The target was a VOC family protein.

Target sequence: MKVESIDITLHVVSLERTMEWYKKILGWKSGCDLKNNQGECLFGDVYYSHNPLIGFNLLKANQPLKPLGFHPLLKVDNLESLFTHFRENNVEITQEIQIQPWGKNLKILDLNGFELEFWSEK

Starting minibinder: MTEKEKEALEMAEAVLPEVLETLEKYGRNLVVPFTYRRKGGKERGQKAVLIEKDDTEEQAREALKKTLLKVVEEDAEGVRPQVLVMQ

Folding the sequences together gives this model.
Amino acid sequence: MKVESIDITLHVVSLERTMEWYKKILGWKSGCDLKNNQGECLFGDVYYSHNPLIGFNLLKANQPLKPLGFHPLLKVDNLESLFTHFRENNVEITQEIQIQPWGKNLKILDLNGFELEFWSEK
Amino acid sequence: MTEKEKEALEMAEAVLPEVLETLEKYGRNLVVPFTYRRKGGKERGQKAVLIEKDDTEEQAREALKKTLLKVVEEDAEGVRPQVLVMQ
């Protein structure tokens, strides 16, 4: 079996606030594919790239959800700069940079409480 | 009915059973994104439609068809639906 893609959908209370956070904190892009009659976005995405697909679809939730068991790992080339940027923007850092046998890593929470981990070789 | 409208209706009919089953099972609003390739396969396309929990079968069919017509009008390839339950 060959897997050609994965689409991940996060359930969030506010797509607009999520899009703003990911743009400010990660420099990611966003789009809205469906709005309600009040002009609020119900479905869209935040992404680094569409090809290859790196990002999350977003689905409107009417109540906050507990984001348990979701822990994407992002390989990056700028971990120290990213750590400084997160601190300067008061991002919740759940693990500061640690040296591991395979490299180094850093863990944060996004605005909605989803865990994100970043790593690099060295 | 135009060829594109016929195609959109055929696609709507294909996804409608899962939509109706999901409405009955959860009793909640649904969002149905359609993901596809456009511009000769060079770009990702995505459109989505809201199906309200109280929609009738005919209202759901019409909402799906209306959105899928926009997808077909982009000369979409490889259209894939997903039926999502709003929490």

All structures and binding outcomes here were computed, not measured.

Trial 1 changed binder valine 49 to threonine and valine 83 to isoleucine. Val49 grazed target Leu34; Val83 had no lasting target contact. Entry note: this variant was predicted to bind about as tightly as the start, which remained the running best. Both new side chains were as peripheral as the old.

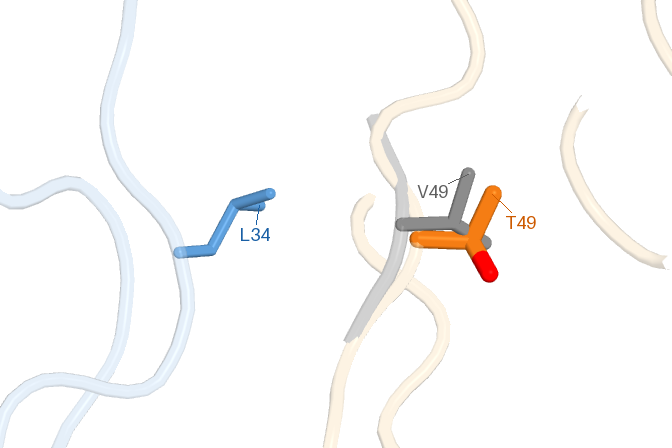
Valine 49 to threonine beside target Leu34, with the old side chain gray, the new orange and target residues blue. Dashes in these pictures mark polar contacts in a single prediction; some don't hold up in repeat predictions, and the text doesn't count them.

Trial 2 changed binder proline 33 to methionine and threonine 35 to tyrosine. Pro33 rested against target Phe43, and Thr35 brushed target Asp7. The substitutions sharply reduced predicted affinity and were dropped. No reliable complex emerged; the larger side chains may have crowded the interface.

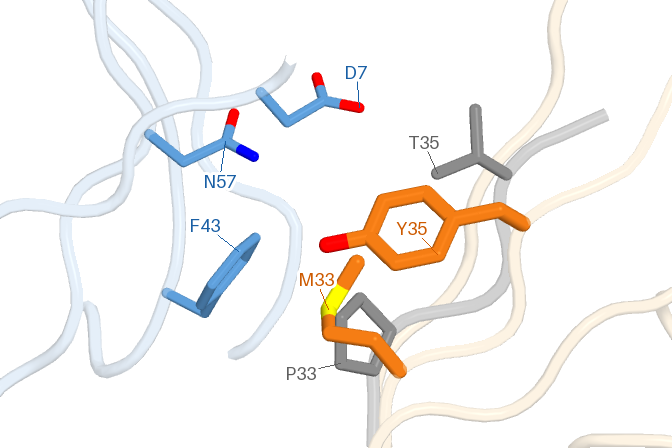
Proline 33 to methionine and threonine 35 to tyrosine, near target Asp7 and Phe43.

Trial 3 changed binder proline 33 to leucine and leucine 50 to glutamine. The originals lay against target Phe43 and Leu42, respectively. Seemingly, the variant's modelled affinity was far below the running best's. It found no convincing placement, perhaps because both nonpolar contacts were disturbed.

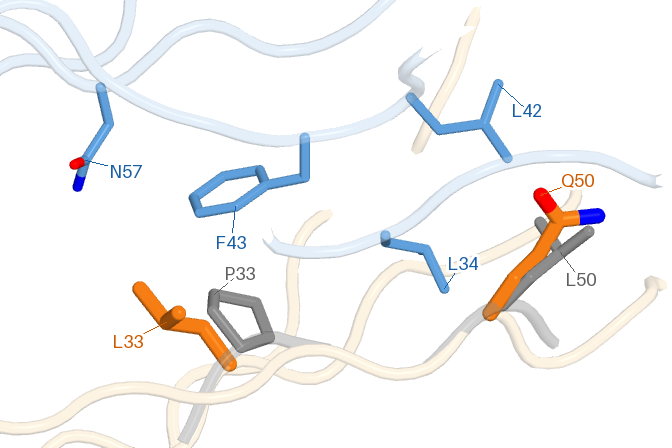
Proline 33 to leucine and leucine 50 to glutamine, near target Leu42 and Phe43.

Trial 4 changed binder glutamine 46 to arginine and glutamine 87 to tyrosine. Gln46, on strand 2, met target Phe43 and hydrogen-bonded to target Asp33; terminal Gln87 touched target Leu65. Bearing these substitutions, the binder was predicted to bind more strongly and became the running best. Arg46 stayed against the target's Phe43, formed a salt bridge with its Asp33 and hydrogen-bonded to its Asn57. Tyr87 met target His11 and made a backbone hydrogen bond with target Asn62. Binder Arg44 switched its salt bridge from target Asp7 to Asp45. Added positive charge plausibly suited this acidic patch, though neither edit was isolated.

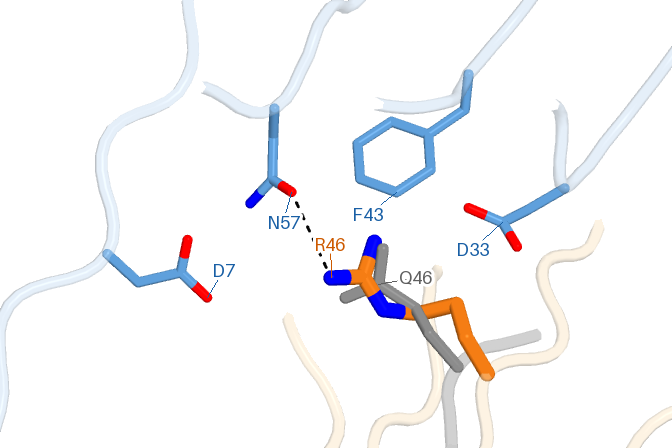
Glutamine 46 to arginine, near target Asp33, Phe43 and Asn57.

Trial 5 changed binder arginine 46 to lysine and tyrosine 87 to phenylalanine, residues that faced target Asp33 and His11, respectively. Entry note: this variant was computed to bind less tightly than the running best. Both replacements kept their predecessors' contacts, but binder Arg44 lost target Asp45 and His50, suggesting an indirect cost.

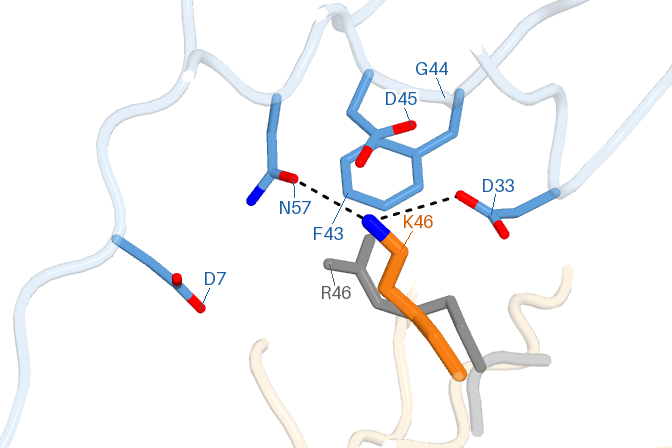
Arginine 46 to lysine, near target Asp33, Asp45 and Asn57.

Trial 6 changed binder proline 33 to phenylalanine and arginine 46 to lysine. Both originals leaned on target Phe43. The substitutions greatly reduced expected affinity. Both replacements still reached that ring, and Lys46 paired with target Asp33 and Asp45, while binder Arg44 left target Asp45 and His50 for Asp7. Phenylalanine may have fitted less well than compact proline.

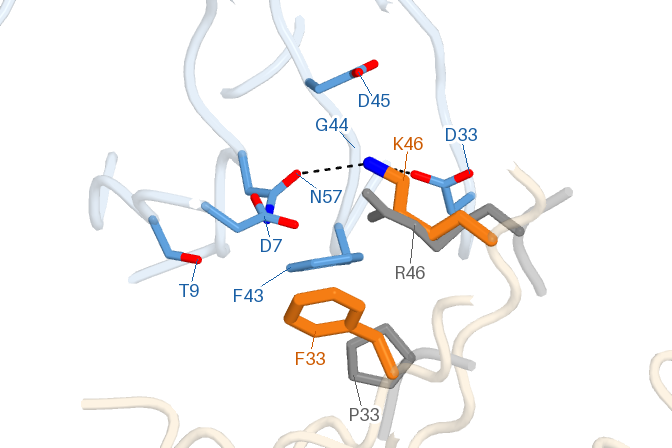
Proline 33 to phenylalanine and arginine 46 to lysine, near target Asp33, Phe43 and Asp45.

Trial 7 changed binder valine 49 to threonine and threonine 67 to isoleucine. Val49 skimmed target Leu34; Thr67, in helix 2, had no persistent target contact. Seemingly, predicted affinity was higher, and this variant became the running best. Contacts at both positions were unchanged and did not explain the gain. Isoleucine suits helices better than threonine and might have steadied the fold.

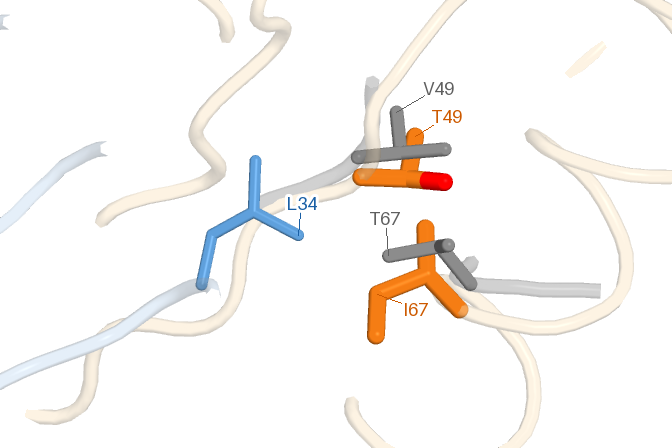
Valine 49 to threonine and threonine 67 to isoleucine, with target Leu34.

Trial 8 changed binder arginine 46 to tyrosine and alanine 48 to lysine. Arg46 engaged target Asp33, Phe43 and Asn57; Ala48 just reached target Asp33, Leu34 and Phe43. Bearing these substitutions, the binder was expected to bind far less strongly. No dependable binding arrangement appeared, possibly because there was little room for an extra ring and a long lysine.

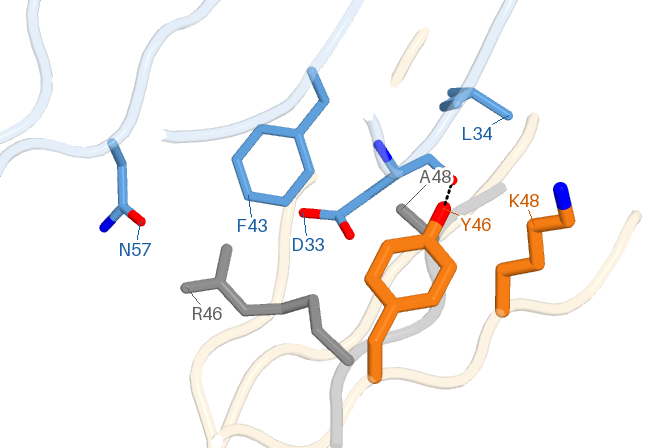
Arginine 46 to tyrosine and alanine 48 to lysine, near target Asp33, Leu34 and Phe43.

Trial 9 returned binder arginine 46 to glutamine and threonine 49 to valine. Arg46 lay against target Asp33 and Phe43; Thr49 grazed target Leu34. Entry note: this variant was predicted to bind much less tightly than the running best. Gln46 hydrogen-bonded to target Asp33 and Asn57 but lost the close packing, so a shorter, neutral side chain may have contributed.

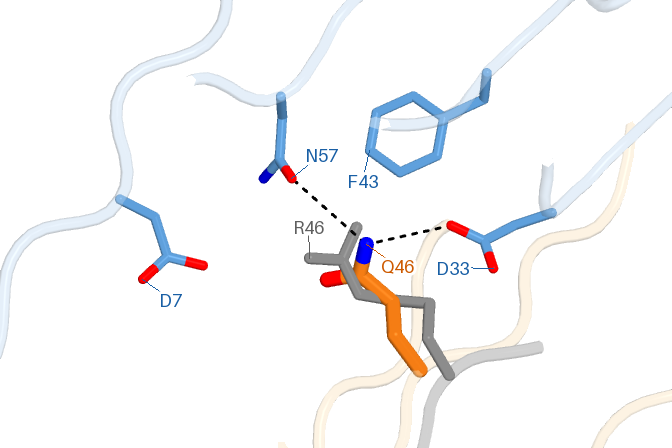
Arginine 46 to glutamine, near target Asp33, Phe43 and Asn57.

Trial 10 changed binder glutamine 82 to asparagine and tyrosine 87 to glutamine. Gln82, on strand 3, brushed target Asp7; Tyr87 contacted target His11 and Asn62. The substitutions enhanced computed affinity and entered the running best. Asn82 made no lasting target contact, Gln87 returned to target Leu65, and binder Arg44 gained a hydrogen bond to target His50, which may have helped. Tyrosine appeared dispensable.

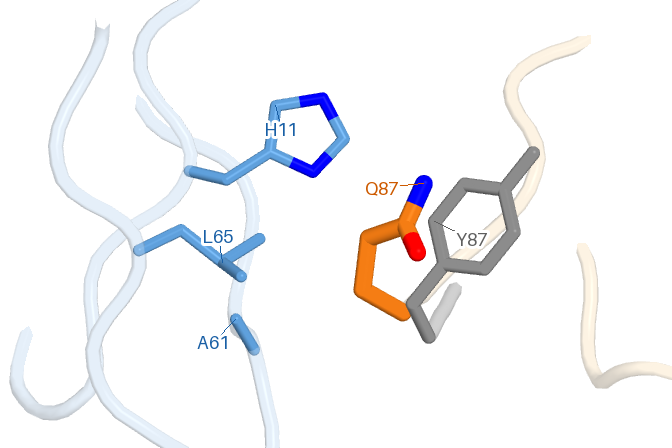
Tyrosine 87 to glutamine, near target His11, Ala61 and Leu65.

Trial 11 changed binder threonine 49 to valine and valine 83 to isoleucine. Only Thr49 reached the target, faintly, at Leu34. Seemingly, modelled affinity was far lower than the running best's. The edited positions stayed peripheral, but binder Arg44 lost its hydrogen bond to target His50, and binder Arg46 its packing against target Asp33. Removing threonine's hydroxyl may have shifted the strand carrying both arginines.

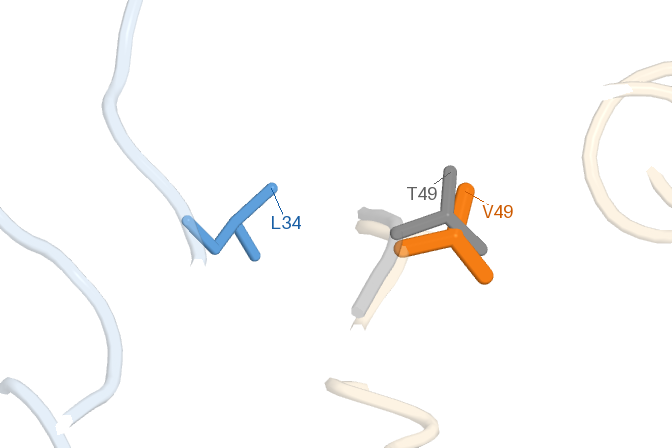
Threonine 49 to valine, beside target Leu34.

Trial 12 changed binder methionine 86 to valine and glutamine 87 to phenylalanine. These tail residues rested on target Lys60 and Leu65, respectively. Bearing both substitutions, the binder was predicted to bind much less strongly. Its placement became uncertain; short, branched valine perhaps lacked methionine's flexible reach.

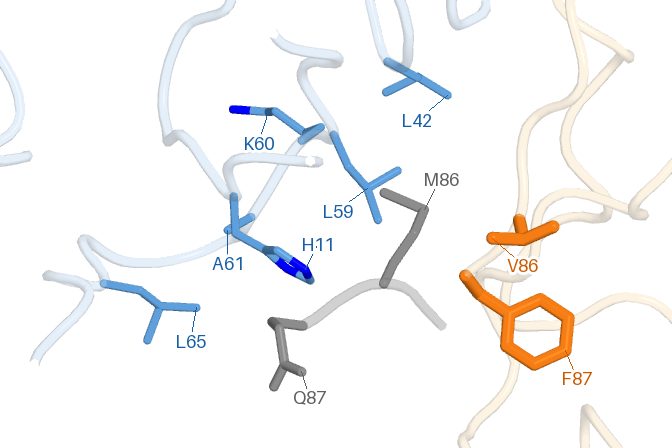
Methionine 86 to valine and glutamine 87 to phenylalanine, overlaid on the earlier design's pose near target Lys60 and Leu65.

Trial 13 again changed binder arginine 46 to glutamine and threonine 49 to valine. Arg46 now formed salt bridges with target Asp33 and Asp45; Thr49 skimmed target Leu34. Entry note: this variant was computed to bind far less tightly than the running best. Gln46 hydrogen-bonded to target Asp33 and Asn57, and binder Arg44 replaced binder Arg80 as the partner of target Asp7. Lost charge pairing probably contributed.

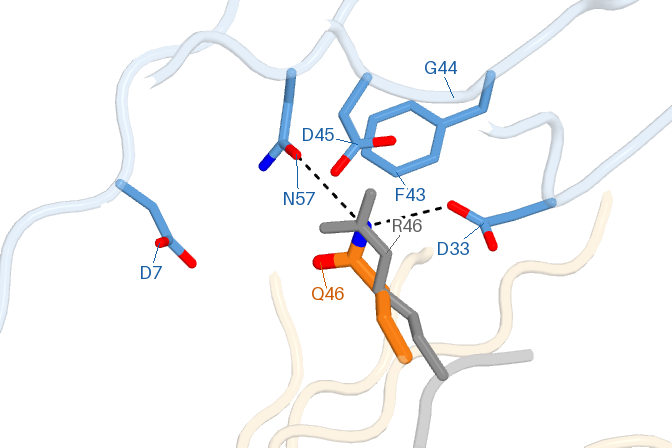
Arginine 46 to glutamine, near target Asp33, Asp45 and Asn57.

Trial 14 changed binder glutamate 7 to isoleucine and threonine 49 to valine. Glu7, in helix 1, had no regular target partner; Thr49 brushed target Leu34. The substitutions greatly reduced predicted affinity. Neither position gained contacts, and binder Arg44 lost its hydrogen bond to target His50, which hardly explained so large a drop.

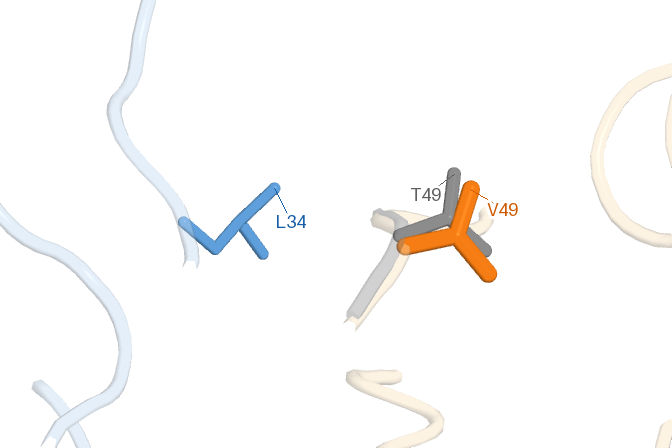
Threonine 49 to valine, with target Leu34.

Trial 15 changed binder proline 33 to alanine and threonine 49 to valine. Pro33 sat against target Phe43; Thr49 grazed target Leu34. Seemingly, expected affinity fell far below the running best's. Ala33 kept its contact and binder Gln87 gained hydrogen bonds to the target backbone, but binder Arg44 and Leu50 lost target His50 and Leu42, respectively. The sheet may have sat differently.

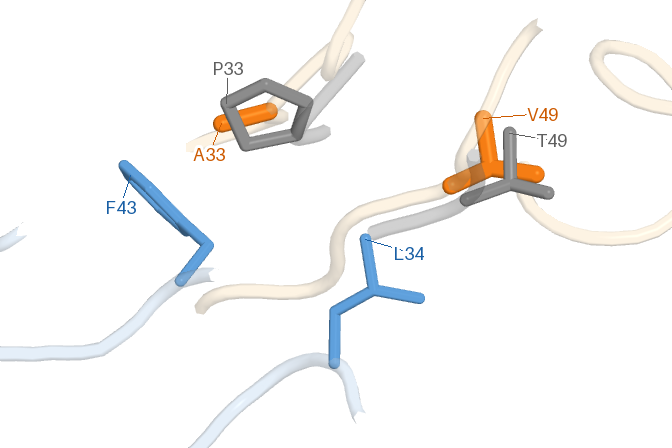
Proline 33 to alanine and threonine 49 to valine, near target Leu34 and Phe43.

Trial 16 changed binder arginine 44 to histidine and arginine 46 to lysine. Arg44 held target His50; Arg46 bridged target Asp33 and Asp45. Bearing these substitutions, the binder was modelled as binding far less strongly. Lys46 preserved arginine's contacts, whereas His44 made no stable contact, probably for lack of reach.

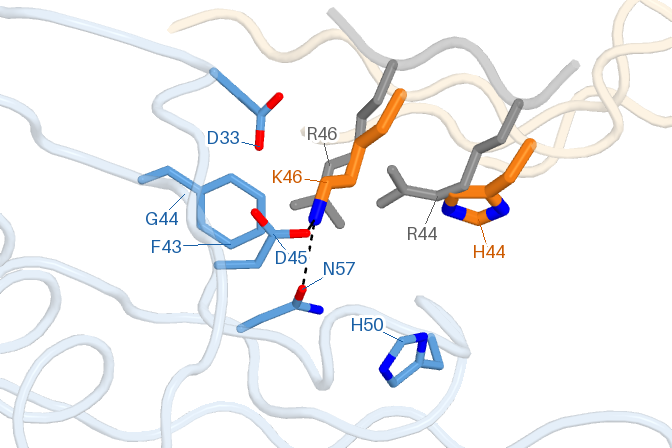
Arginine 44 to histidine and arginine 46 to lysine, near target Asp33, Asp45 and His50.

Trial 17 changed binder proline 33 to isoleucine and methionine 86 to aspartate. The originals met target Phe43 and Lys60, respectively. Entry note: this variant was predicted to bind much less tightly than the running best. No trustworthy complex resulted. Although aspartate can pair with lysine, methionine's nonpolar contact or proline's shape may have mattered more.

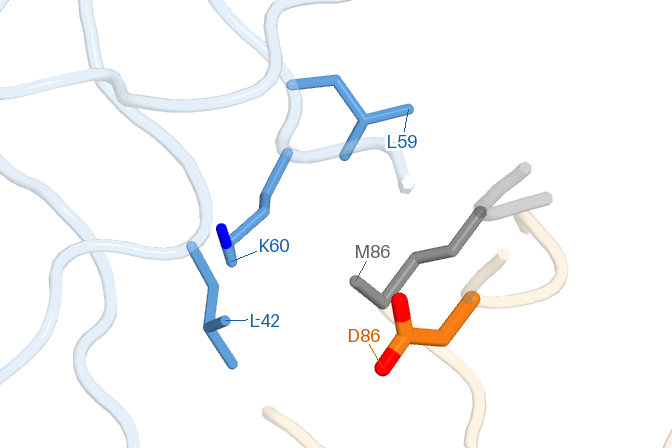
Methionine 86 to aspartate, near target Leu42, Leu59 and Lys60.

Trial 18 changed binder proline 33 to leucine and valine 85 to glutamine. Pro33 rested on target Phe43; Val85 skimmed target His11 and Leu59. The substitutions sharply reduced computed affinity. Those contacts persisted, but binder Arg46 lost target Phe43, and binder Arg44 left target His50 for Asp7. Bulkier leucine may have displaced the arginines.

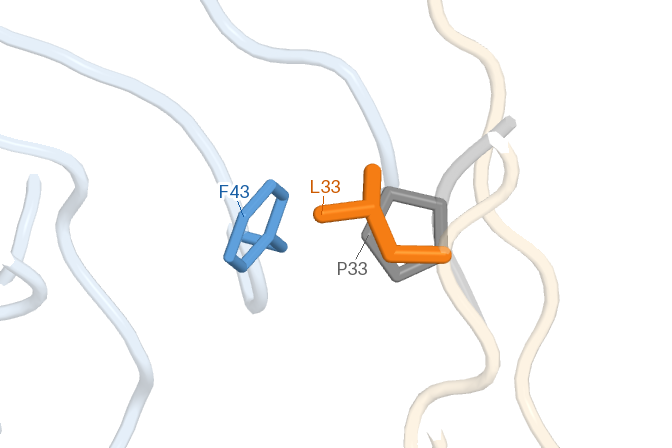
Proline 33 to leucine, beside target Phe43.

The overall best came from trial 10 and was predicted to bind far more strongly than the start, with a confidently modelled interface. It carried glutamine 46 to arginine, valine 49 to threonine, threonine 67 to isoleucine and glutamine 82 to asparagine.

Final sequence: MTEKEKEALEMAEAVLPEVLETLEKYGRNLVVPFTYRRKGGKERGRKATLIEKDDTEEQAREALKKILLKVVEEDAEGVRPNVLVMQ

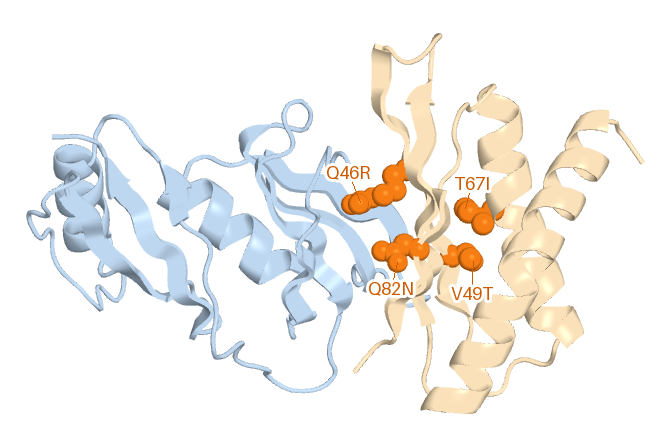
The final complex, with the target pale blue, the binder pale orange and side chains that differ from the start as orange spheres.

The predictions favored a nonpolar binder face of Val31, Pro33, Leu50 and Leu84 over target Leu34, Leu42, Phe43 and Leu59. Beside it they favored long, positive side chains: binder Arg46 at target Asp33, Asp45 and Asn57, binder Arg44 at target His50, and binder Arg80 at target Asp7. The binder's flexible Met86 and Gln87 covered target Lys60 and Leu65.

They disfavored replacing binder Pro33, Arg44, Arg46 or Met86, or returning Thr49 to valine despite its faint contact. Because every trial paired its edits, these preferences for single positions remained inferences.